The starting design is an antibody Fv set against a mostly helical surface of its target, a putative secreted protein from Enterobacterales (possibly one domain of it). All structures and binding effects described here are computed, and however plausible, none has been measured.

Target: MGKQQTLLKQAQQAWIALRDADCAFLASGAEGGSMQPMLVSQCMTDKSVERESLLASLLQCEDGDQSCPLPPAN

Starting design: VH: EVQLVQSGAEVKKPGSSVKVSCKASGYTSRLYFISWVRQAPGQGLEWMGEIFMFILLTYYAQKFQGRVTITADESTSTAYMELSSLRSEDTAVYYCARSLLDNLGVFDYWGQGTLVTVSS VL: NFMLTQPHSVSESPGKTVTISCTRSSGSIGSSHVQWYQQRPGSAPTTVIYRNNQRPSGVPDRFSGSIDSSSNSASLTISGLKTEDEADYYCQSGDYSITIAVFGGGTKLTVL

The predicted pose of the binder on its target:
């Protein structure tokens, strides 16, 4: 029970680091310009939507599915 | 816009239990944690545990393991912290605080605090 | 398991700059992010710095945060001090492998 939350947090921390680096890189062509903050913000939003979709799929796991990280019912 | 509203102050006798509520509003996603943090009079902040509102997984600080139970009613966006076997040193202000899943470990909104006084 | 140590109190005059330190007892300060919270008397804490050096919306740019790996510490710097900055300040960090939050002991800032 505590192990699953720890693993979720570790995965999420790694994803946050990747998201931030990717968005900084993808917006780097506008560095120093007025568009750069907008490009970073849009990138952050797009990546967050993708991550949220992945996490939402965990609500669709069936009981006993070992490929699903949710704890068993009960 | 985002608010965490806690239940009112409580006066309790040693050996009893207290249950404090924390209702979140102004945010529709369930992808956040509610942590409970207490502050004894004149003292610092002490983290007690958390619940992930999305799937209701909990984690407790070792100091409180066995005495604290954190639950939630996701339909009302309300988290609860119950502390049992109360002692005078449990007198404190109890806060709830939110941490977004995409900004872990950062408490971006705090409840107003609930004073729990344990006296005989 | 680690502790975060802050000076008990600091003071400085309006318009001046103050720095509040937060030293980690074991493990690297850089292994996780450091947050800073402001707490005025009778009020709940509010975030003034997150992820080492980021400001939430509404926090003035005179608040800044930094990390120093050589002293294994984080710092909160407040420039252009105003009387409303008088408060208790807490640093907070955690560990990627553990879901716990660790708070520093707090620093009382007095603006003379």
């Amino acid at each position: 029970m505590g192990k699953q939350q720890t693993l979720l947090k570790q995965a999420q921390q790694a994803w946050i680091a990747l998201r931030d680096a990717d968005c900084a890189f993808l917006a780097s062509g506008a560095e120093g310009g007025s568009m750069q903050p907008m490009l970073v913000s849009q990138c952050m939003t797009d990546k967050s939507v993708e991550r949220e979709s992945l996490l939402a799929s965990l609500l669709q796991c069936e009981d006993g599915d070992q490929s699903c990280p949710l704890p068993p019912a009960n | 816009e985002v608010q965490l509203v806690q239940s009112g102050a409580e006066v309790k006798k040693p050996g009893s239990s207290v249950k404090v509520s924390c209702k979140a509003s102004g945010y529709t996603s369930r992808l956040y944690f509610i942590s409970w943090v207490r502050q004894a009079p004149g003292q610092g902040l002490e983290w007690m545990g958390e619940i992930f509102m999305f799937i209701l997984l909990t984690y407790y600080a070792q100091k409180f393991q066995g005495r604290v139970t954190i639950t939630a009613d996701e339909s009302t966006s309300t988290a609860y912290m119950e502390l049992s076997s109360l002692r005078s040193e449990d007198t404190a202000v109890y806060y709830c605080a939110r941490s977004l899943l995409d900004n872990l470990g950062v408490f971006d909104y705090w409840g107003q605090g609930t004073l729990v006084t344990v006296s005989s | 398991n680690f502790m975060l140590t802050q000076p008990h109190s600091v003071s400085e005059s309006p318009g001046k700059t103050v720095t509040i330190s937060c030293t980690r007892s074991s493990g690297s300060i850089g292994s996780s992010h450091v947050q800073w919270y402001q707490q005025r008397p009778g009020s709940a804490p509010t975030t003034v710095i997150y992820r080492n050096n980021q400001r939430p919306s509404g926090v003035p740019d005179r608040f800044s945060g930094s990390i120093d790996s050589s002293s294994n510490s984080a710092s909160l710097t407040i420039s252009g001090l105003k009387t409303e900055d008088e408060a208790d300040y807490y640093c907070q960090s955690g560990d990627y492998s553990i879901t716990i939050a660790v708070f520093g002991g707090g620093t009382k800032l007095t603006v003379l």

Binder residues carry H: or L: for the heavy or light chain, and target residues have no prefix. Numbering runs sequentially along each chain rather than following an antibody scheme.

The heavy chain makes most of the interface. In CDR-H1, H:L31 rests on E52 and H:F33 on Q5 and K9. In CDR-H2, H:E50 forms a salt bridge with K9, while H:F52, H:F54 and H:I55 cover the target leucines L8, L55, L59 and L70. CDR-H3 reaches Q12, Q13 and R19, and the light chain's L:R51 pairs with D20. Each round modifies the reference, the best design so far, and is compared with it.

## Round 1

What does H:D102Q do in CDR-H3?

Result: Predicted affinity is about the same, and the reference stays. The aspartate forms a salt bridge with R19, which neutral glutamine cannot do. The variant cannot be placed reliably, so contacts do not explain why this is tolerated.

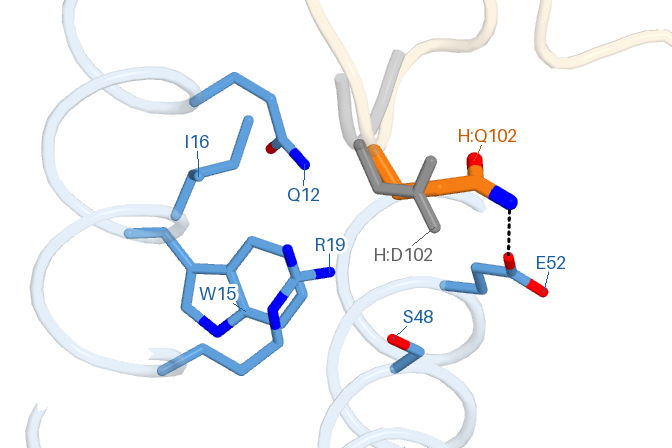
H:D102Q near W15, R19 and S48, with the old side chain gray, the new one orange and target residues blue. Only one of the repeated predictions is pictured each time, with dashes for its possible hydrogen bonds; the description keeps to bonds found in a majority of the models.

## Round 2

How does H:T58E + L:I98T + L:T99D compare?

Result: It scores level with the reference and is set aside. In CDR-H2, H:58 hydrogen-bonds to Q5 through its backbone with either side chain. The two CDR-L3 positions have no lasting hold on the target before or after. H:E50 loses its hydrogen bond to Q5 at no evident net cost.

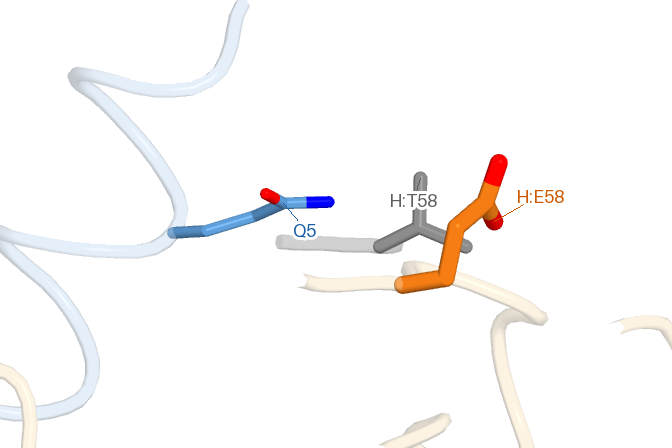
H:T58E beside target Q5.

## Round 3

Does H:N103V matter in CDR-H3?

Result: The predicted effect is neutral, so asparagine stays. It only grazes I16, which suggests there is little to lose. Whether the nonpolar valine reaches I16 is unknown, because the variant's pose is uncertain.

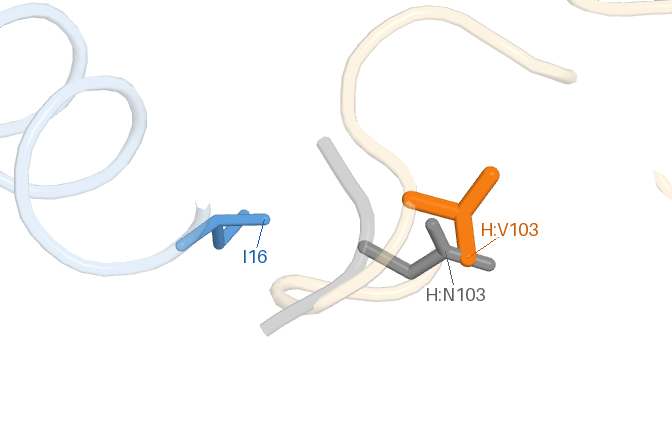
H:N103V beside target I16.

## Round 4

What follows from H:L57T in CDR-H2?

Result: Predicted affinity hardly moves, and leucine is retained. Leucine lies against Q5, whereas the smaller, polar threonine hydrogen-bonds to it and touches M1. L:T99 gains a hydrogen bond to T6, but H:I55 leaves L70 and H:T58 loses its backbone bond to Q5. These changes may cancel.

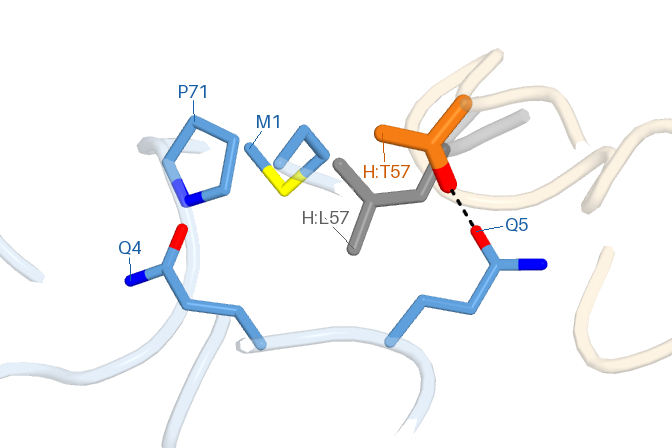
H:L57T with target M1, Q4, Q5 and P71.

## Round 5

How does H:L57Y + H:Y59N + H:D102Y fare?

Result: The combination is computed to be neutral and is not kept. H:Y57 holds on to Q5, adds A73 and hydrogen-bonds to the backbone of P71. H:N59 only brushes Q5 and K9, where the tyrosine rested on G2. H:Y102 trades the R19 salt bridge for packing against W15 and S48 and a bond from its backbone to R19. H:N103 also bonds to R19, but H:E50 and H:T58 lose their bonds to Q5, perhaps offsetting the gains.

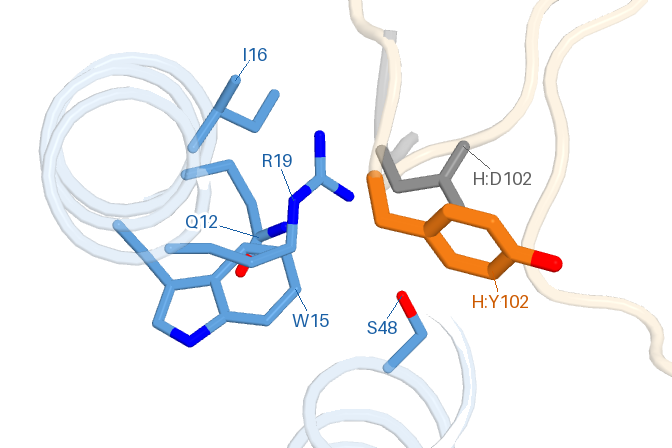
H:D102Y among target W15, I16, R19 and S48.

## Round 6

What is the effect of L:T99Q in CDR-L3?

Result: The two designs are about equal by the score, so the reference stands. Neither polar side chain engages the target consistently, and the loss of the H:T58 backbone bond to Q5 makes no apparent difference.

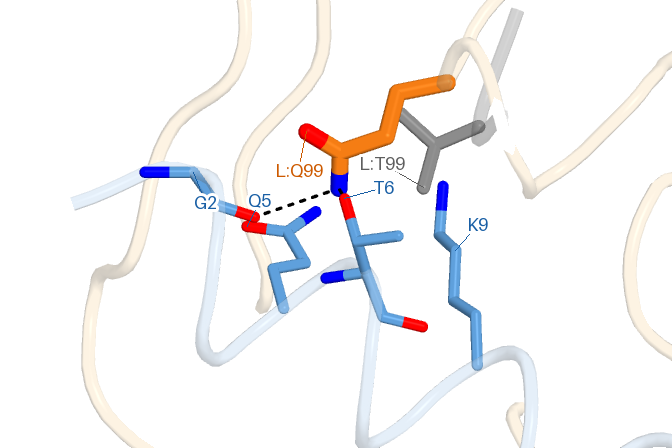
L:T99Q with target G2, Q5, T6 and K9.

## Round 7

What does H:L31F do in CDR-H1?

Result: Predicted affinity is higher, and this variant becomes the reference. Leucine meets only E52, while phenylalanine spans both E52 and L55, about a helical turn apart. The larger ring probably helps by burying more nonpolar surface along this helix.

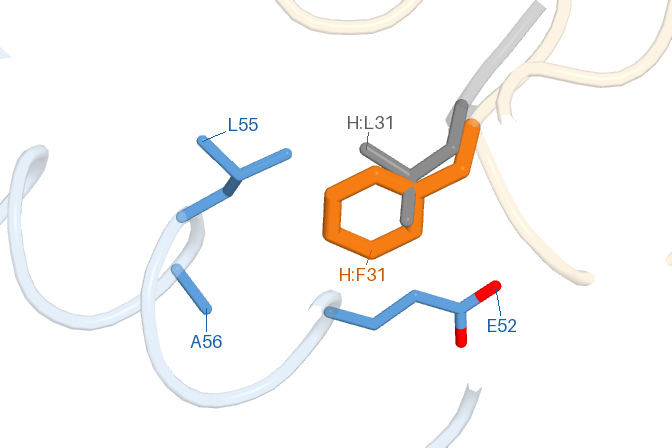
H:L31F beside target E52, L55 and A56.

## Round 8

How does H:L101H in CDR-H3 compare?

Result: The substitution is computed to be favorable and is carried forward. Leucine lies against Q12 and L55 and bonds to Q12 through its backbone. Histidine keeps that bond, adds hydrogen bonds to Q12 and E52, and fits against W15, R51, E52 and L55. A flat ring seems to suit this partly polar, partly nonpolar site.

Nearby, H:S29 gains a hydrogen bond to E52 and H:F31 extends to A56 and L59, while H:F54 gives up L59 and H:L104 gives up K9.

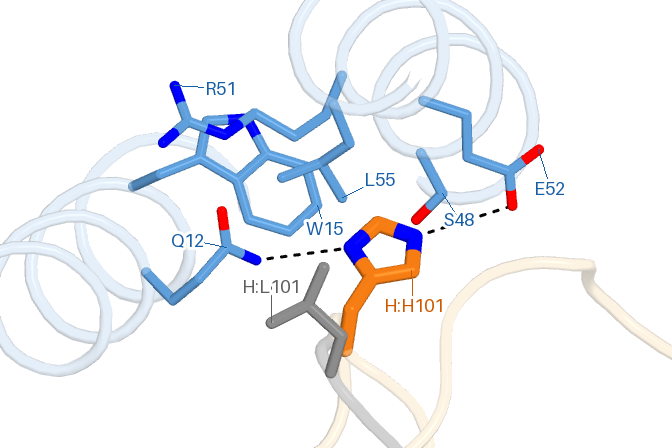
H:L101H among target Q12, W15, R51, E52 and L55.

## Round 9

What comes of H:R30I + H:F31Y + H:D102I?

Result: It scores far below the reference and is dropped. In the reference, H:R30 only skims A56, but H:F31 covers E52, L55, A56 and L59. H:D102 by now sits against W15 and S48, with a hydrogen bond to S48 and both a salt bridge and a backbone bond to R19. Disturbing either of these last two binder positions could be costly, but the variant has no dependable pose and no single substitution can be blamed.

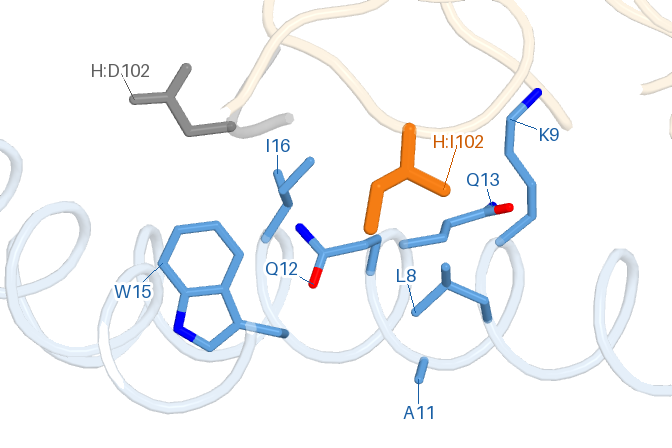
H:D102I, with the variant laid onto the earlier design's pose, near target Q12, W15 and I16.

## Round 10

Does H:H101F change anything?

Result: Predicted affinity is essentially unchanged, and histidine stays. Phenylalanine keeps the backbone bond to Q12 and rests on Q12 and L55, but cannot make histidine's side-chain hydrogen bonds. H:S29 lets go of E52, and H:F54 takes over A56 and L59 from H:F31. The tie suggests that the ring matters more than its polar atoms.

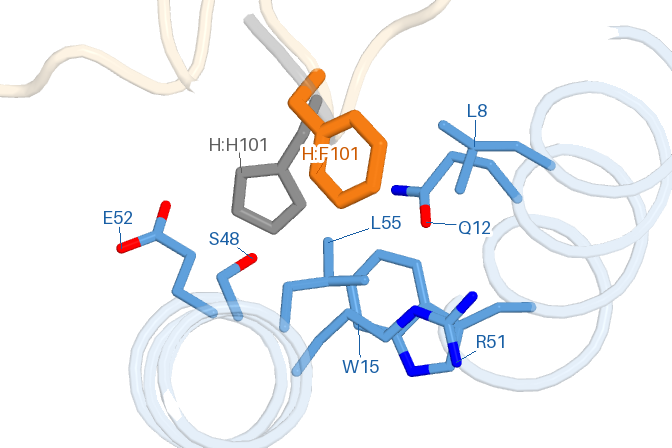
H:H101F with target Q12, W15, E52 and L55.

## Round 11

What happens with H:D102G?

Result: The predicted effect is strongly negative, so aspartate is retained. Its contacts with W15, R19 and S48 vanish, leaving glycine in glancing contact with I16. The binder also shifts: H:F31 moves from A56 and L59 toward R51, H:F54 picks up E52 and L55, and H:F52 leaves L8.

Glutamine and tyrosine are tolerated here in the starting background, so lost charge alone is an unlikely cause. More plausibly, having no side chain leaves a gap and loosens the loop.

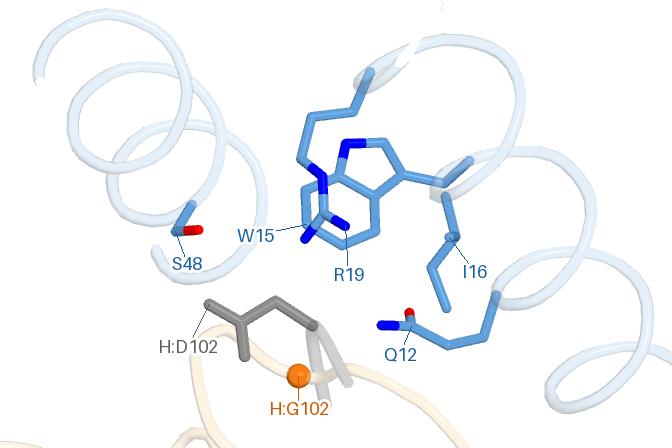
H:D102G near target W15, I16, R19 and S48.

## Round 12

How does L:T99N fare?

Result: It scores about even with the reference and is not adopted. Threonine lies against K9 in this reference, and asparagine scarcely reaches it. L:S97 gains contact with Q10, while L:Y96 loses Q13 and H:S29 loses its bond to E52. Position L:99 again looks peripheral.

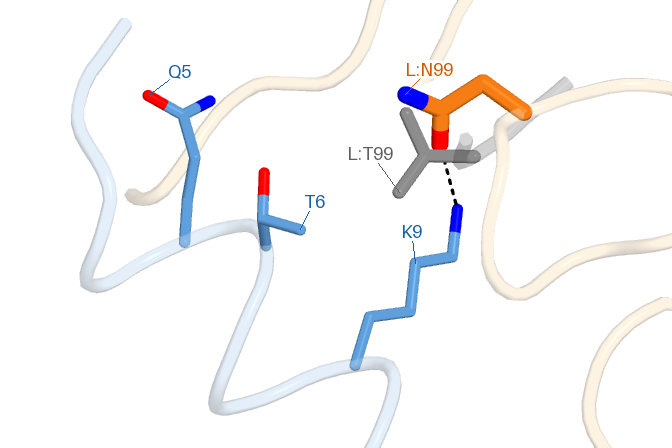
L:T99N beside target Q5, T6 and K9.

## Round 13

What does H:H101T do?

Result: Predicted affinity is lower, and the reference holds. Threonine keeps the backbone bond and touches Q12, but no longer reaches W15, R51, E52 or L55. H:L57 also loses contact with L70. With histidine scoring above both leucine and threonine, and level with phenylalanine, the likely preference is for a ring broad enough to span the site.

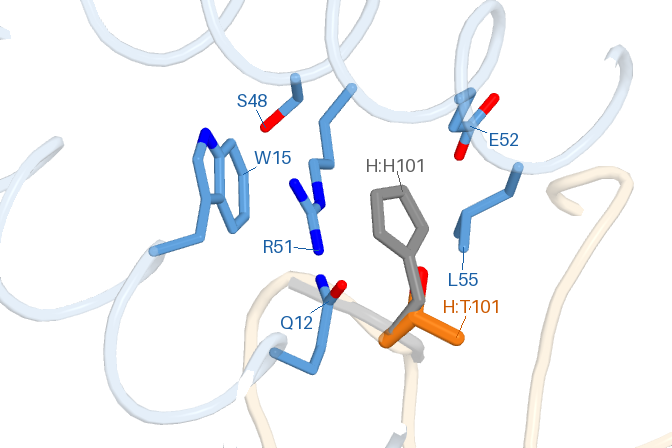
H:H101T among target Q12, W15, R51, E52 and L55.

## Round 14

Does L:S97G matter in CDR-L3?

Result: The computed effect is negligible, and serine stays. Both residues sit at the fringe of T6, Q10 and Q13, so the hydroxyl probably contributes little.

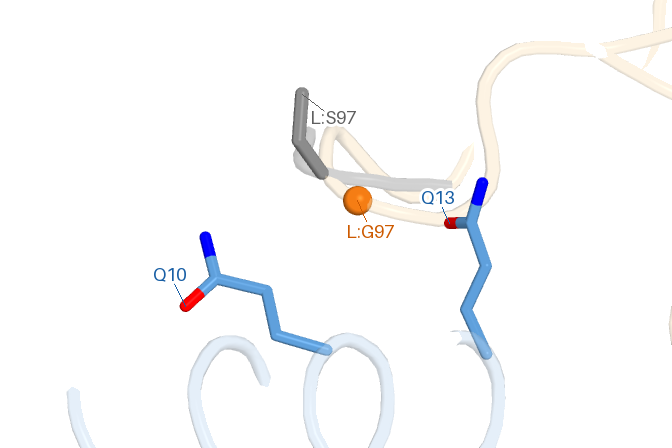
L:S97G beside target Q10 and Q13.

## Round 15

How does H:R30Y + H:I55K + H:H101F compare?

Result: It is superior by the score and becomes the reference. H:Y30 settles against L59, where arginine only skimmed A56. H:I55, which lies on L8 and L55 in the outgoing reference, gives way to a lysine that runs along L59 and L70 and hydrogen-bonds to the backbone of L70 and P71. Lysine's nonpolar stem suits leucines, and its amine suits a loop's exposed carbonyls.

H:F101 lacks histidine's side-chain bonds but keeps the backbone bond to Q12 and meets S48, R51, E52 and L55. H:F54 gains L55 and L59, while H:F31 loses L59, H:S29 its bond to E52, and H:D102 its salt bridge. Since H:H101F alone is neutral, the gain probably involves H:R30Y, H:I55K or both, though neither is tested separately.

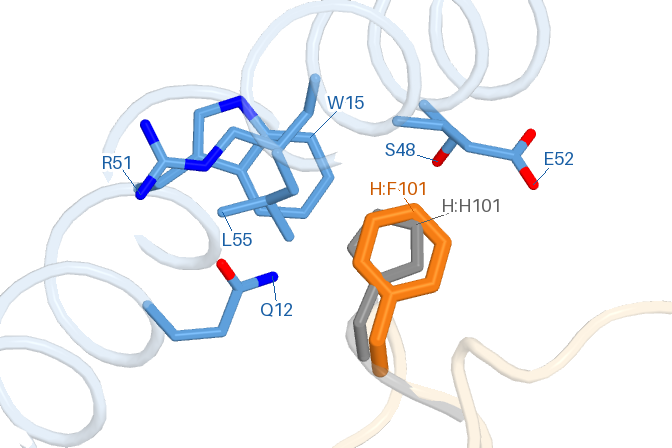
H:H101F with target Q12, S48, R51, E52 and L55.

## Round 16

What follows from H:F31H + H:F33Y + H:T58V?

Result: The set is computed to be unfavorable and is not kept. H:H31 still meets E52 and L55 and adds a hydrogen bond to E52, but loses A56. H:Y33 stays on K9, H:V58 preserves the backbone bond to Q5, and H:F101 gains W15. A smaller, more polar ring at H:31 may be the cost, but these modest contact changes do not settle the cause.

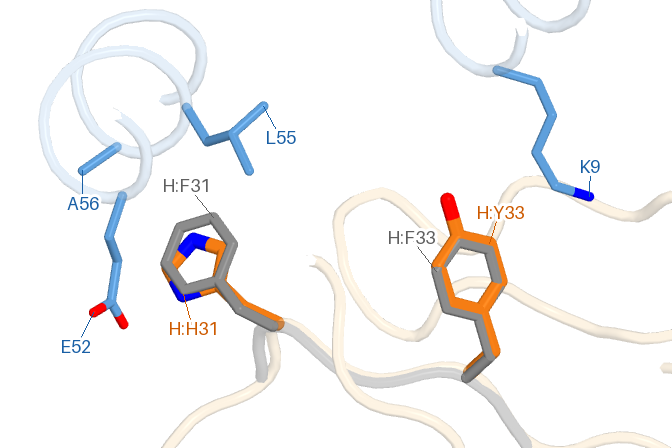
H:F31H + H:F33Y with target K9, E52, L55 and A56.

## What this target wants

The best design is the reference from round 15, which differs from the start by H:R30Y + H:L31F + H:I55K + H:L101F. Its predicted affinity is far higher than the start's, and its interface is modelled with moderate confidence.

Final design: VH: EVQLVQSGAEVKKPGSSVKVSCKASGYTSYFYFISWVRQAPGQGLEWMGEIFMFKLLTYYAQKFQGRVTITADESTSTAYMELSSLRSEDTAVYYCARSLFDNLGVFDYWGQGTLVTVSS VL: NFMLTQPHSVSESPGKTVTISCTRSSGSIGSSHVQWYQQRPGSAPTTVIYRNNQRPSGVPDRFSGSIDSSSNSASLTISGLKTEDEADYYCQSGDYSITIAVFGGGTKLTVL

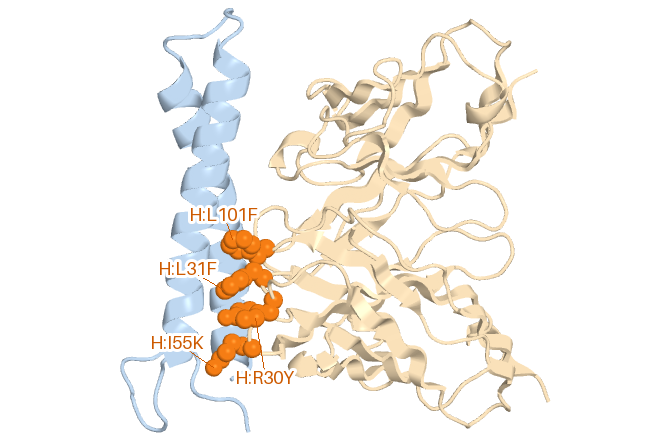
The whole final complex, with the target pale blue, the binder pale orange and side chains that differ from the start as orange spheres.

The predictions favor aromatic side chains along the target helix bearing E52, L55 and L59. The clearest cases are phenylalanine at H:31 and histidine or phenylalanine at H:101, whose backbone holds Q12. Tyrosine at H:30 and lysine at H:55, reaching L59 and the loop at L70 and P71, are favored as part of a combination. H:102 appears to need a side chain against W15 and S48; aspartate serves, although its salt bridge seems dispensable.

H:F52 and H:F54 on the target's leucines, H:E50 on K9 and L:R51 on D20 also support the modelled interface, but no alternatives are tested there. The substitutions tried in CDR-L3 and at H:57 and H:103 make little predicted difference. The models argue most clearly against glycine at H:102 and a short side chain such as threonine at H:101. They also suggest caution with polar rings at H:31 and isoleucine at H:102, which appear only in unfavorable combinations.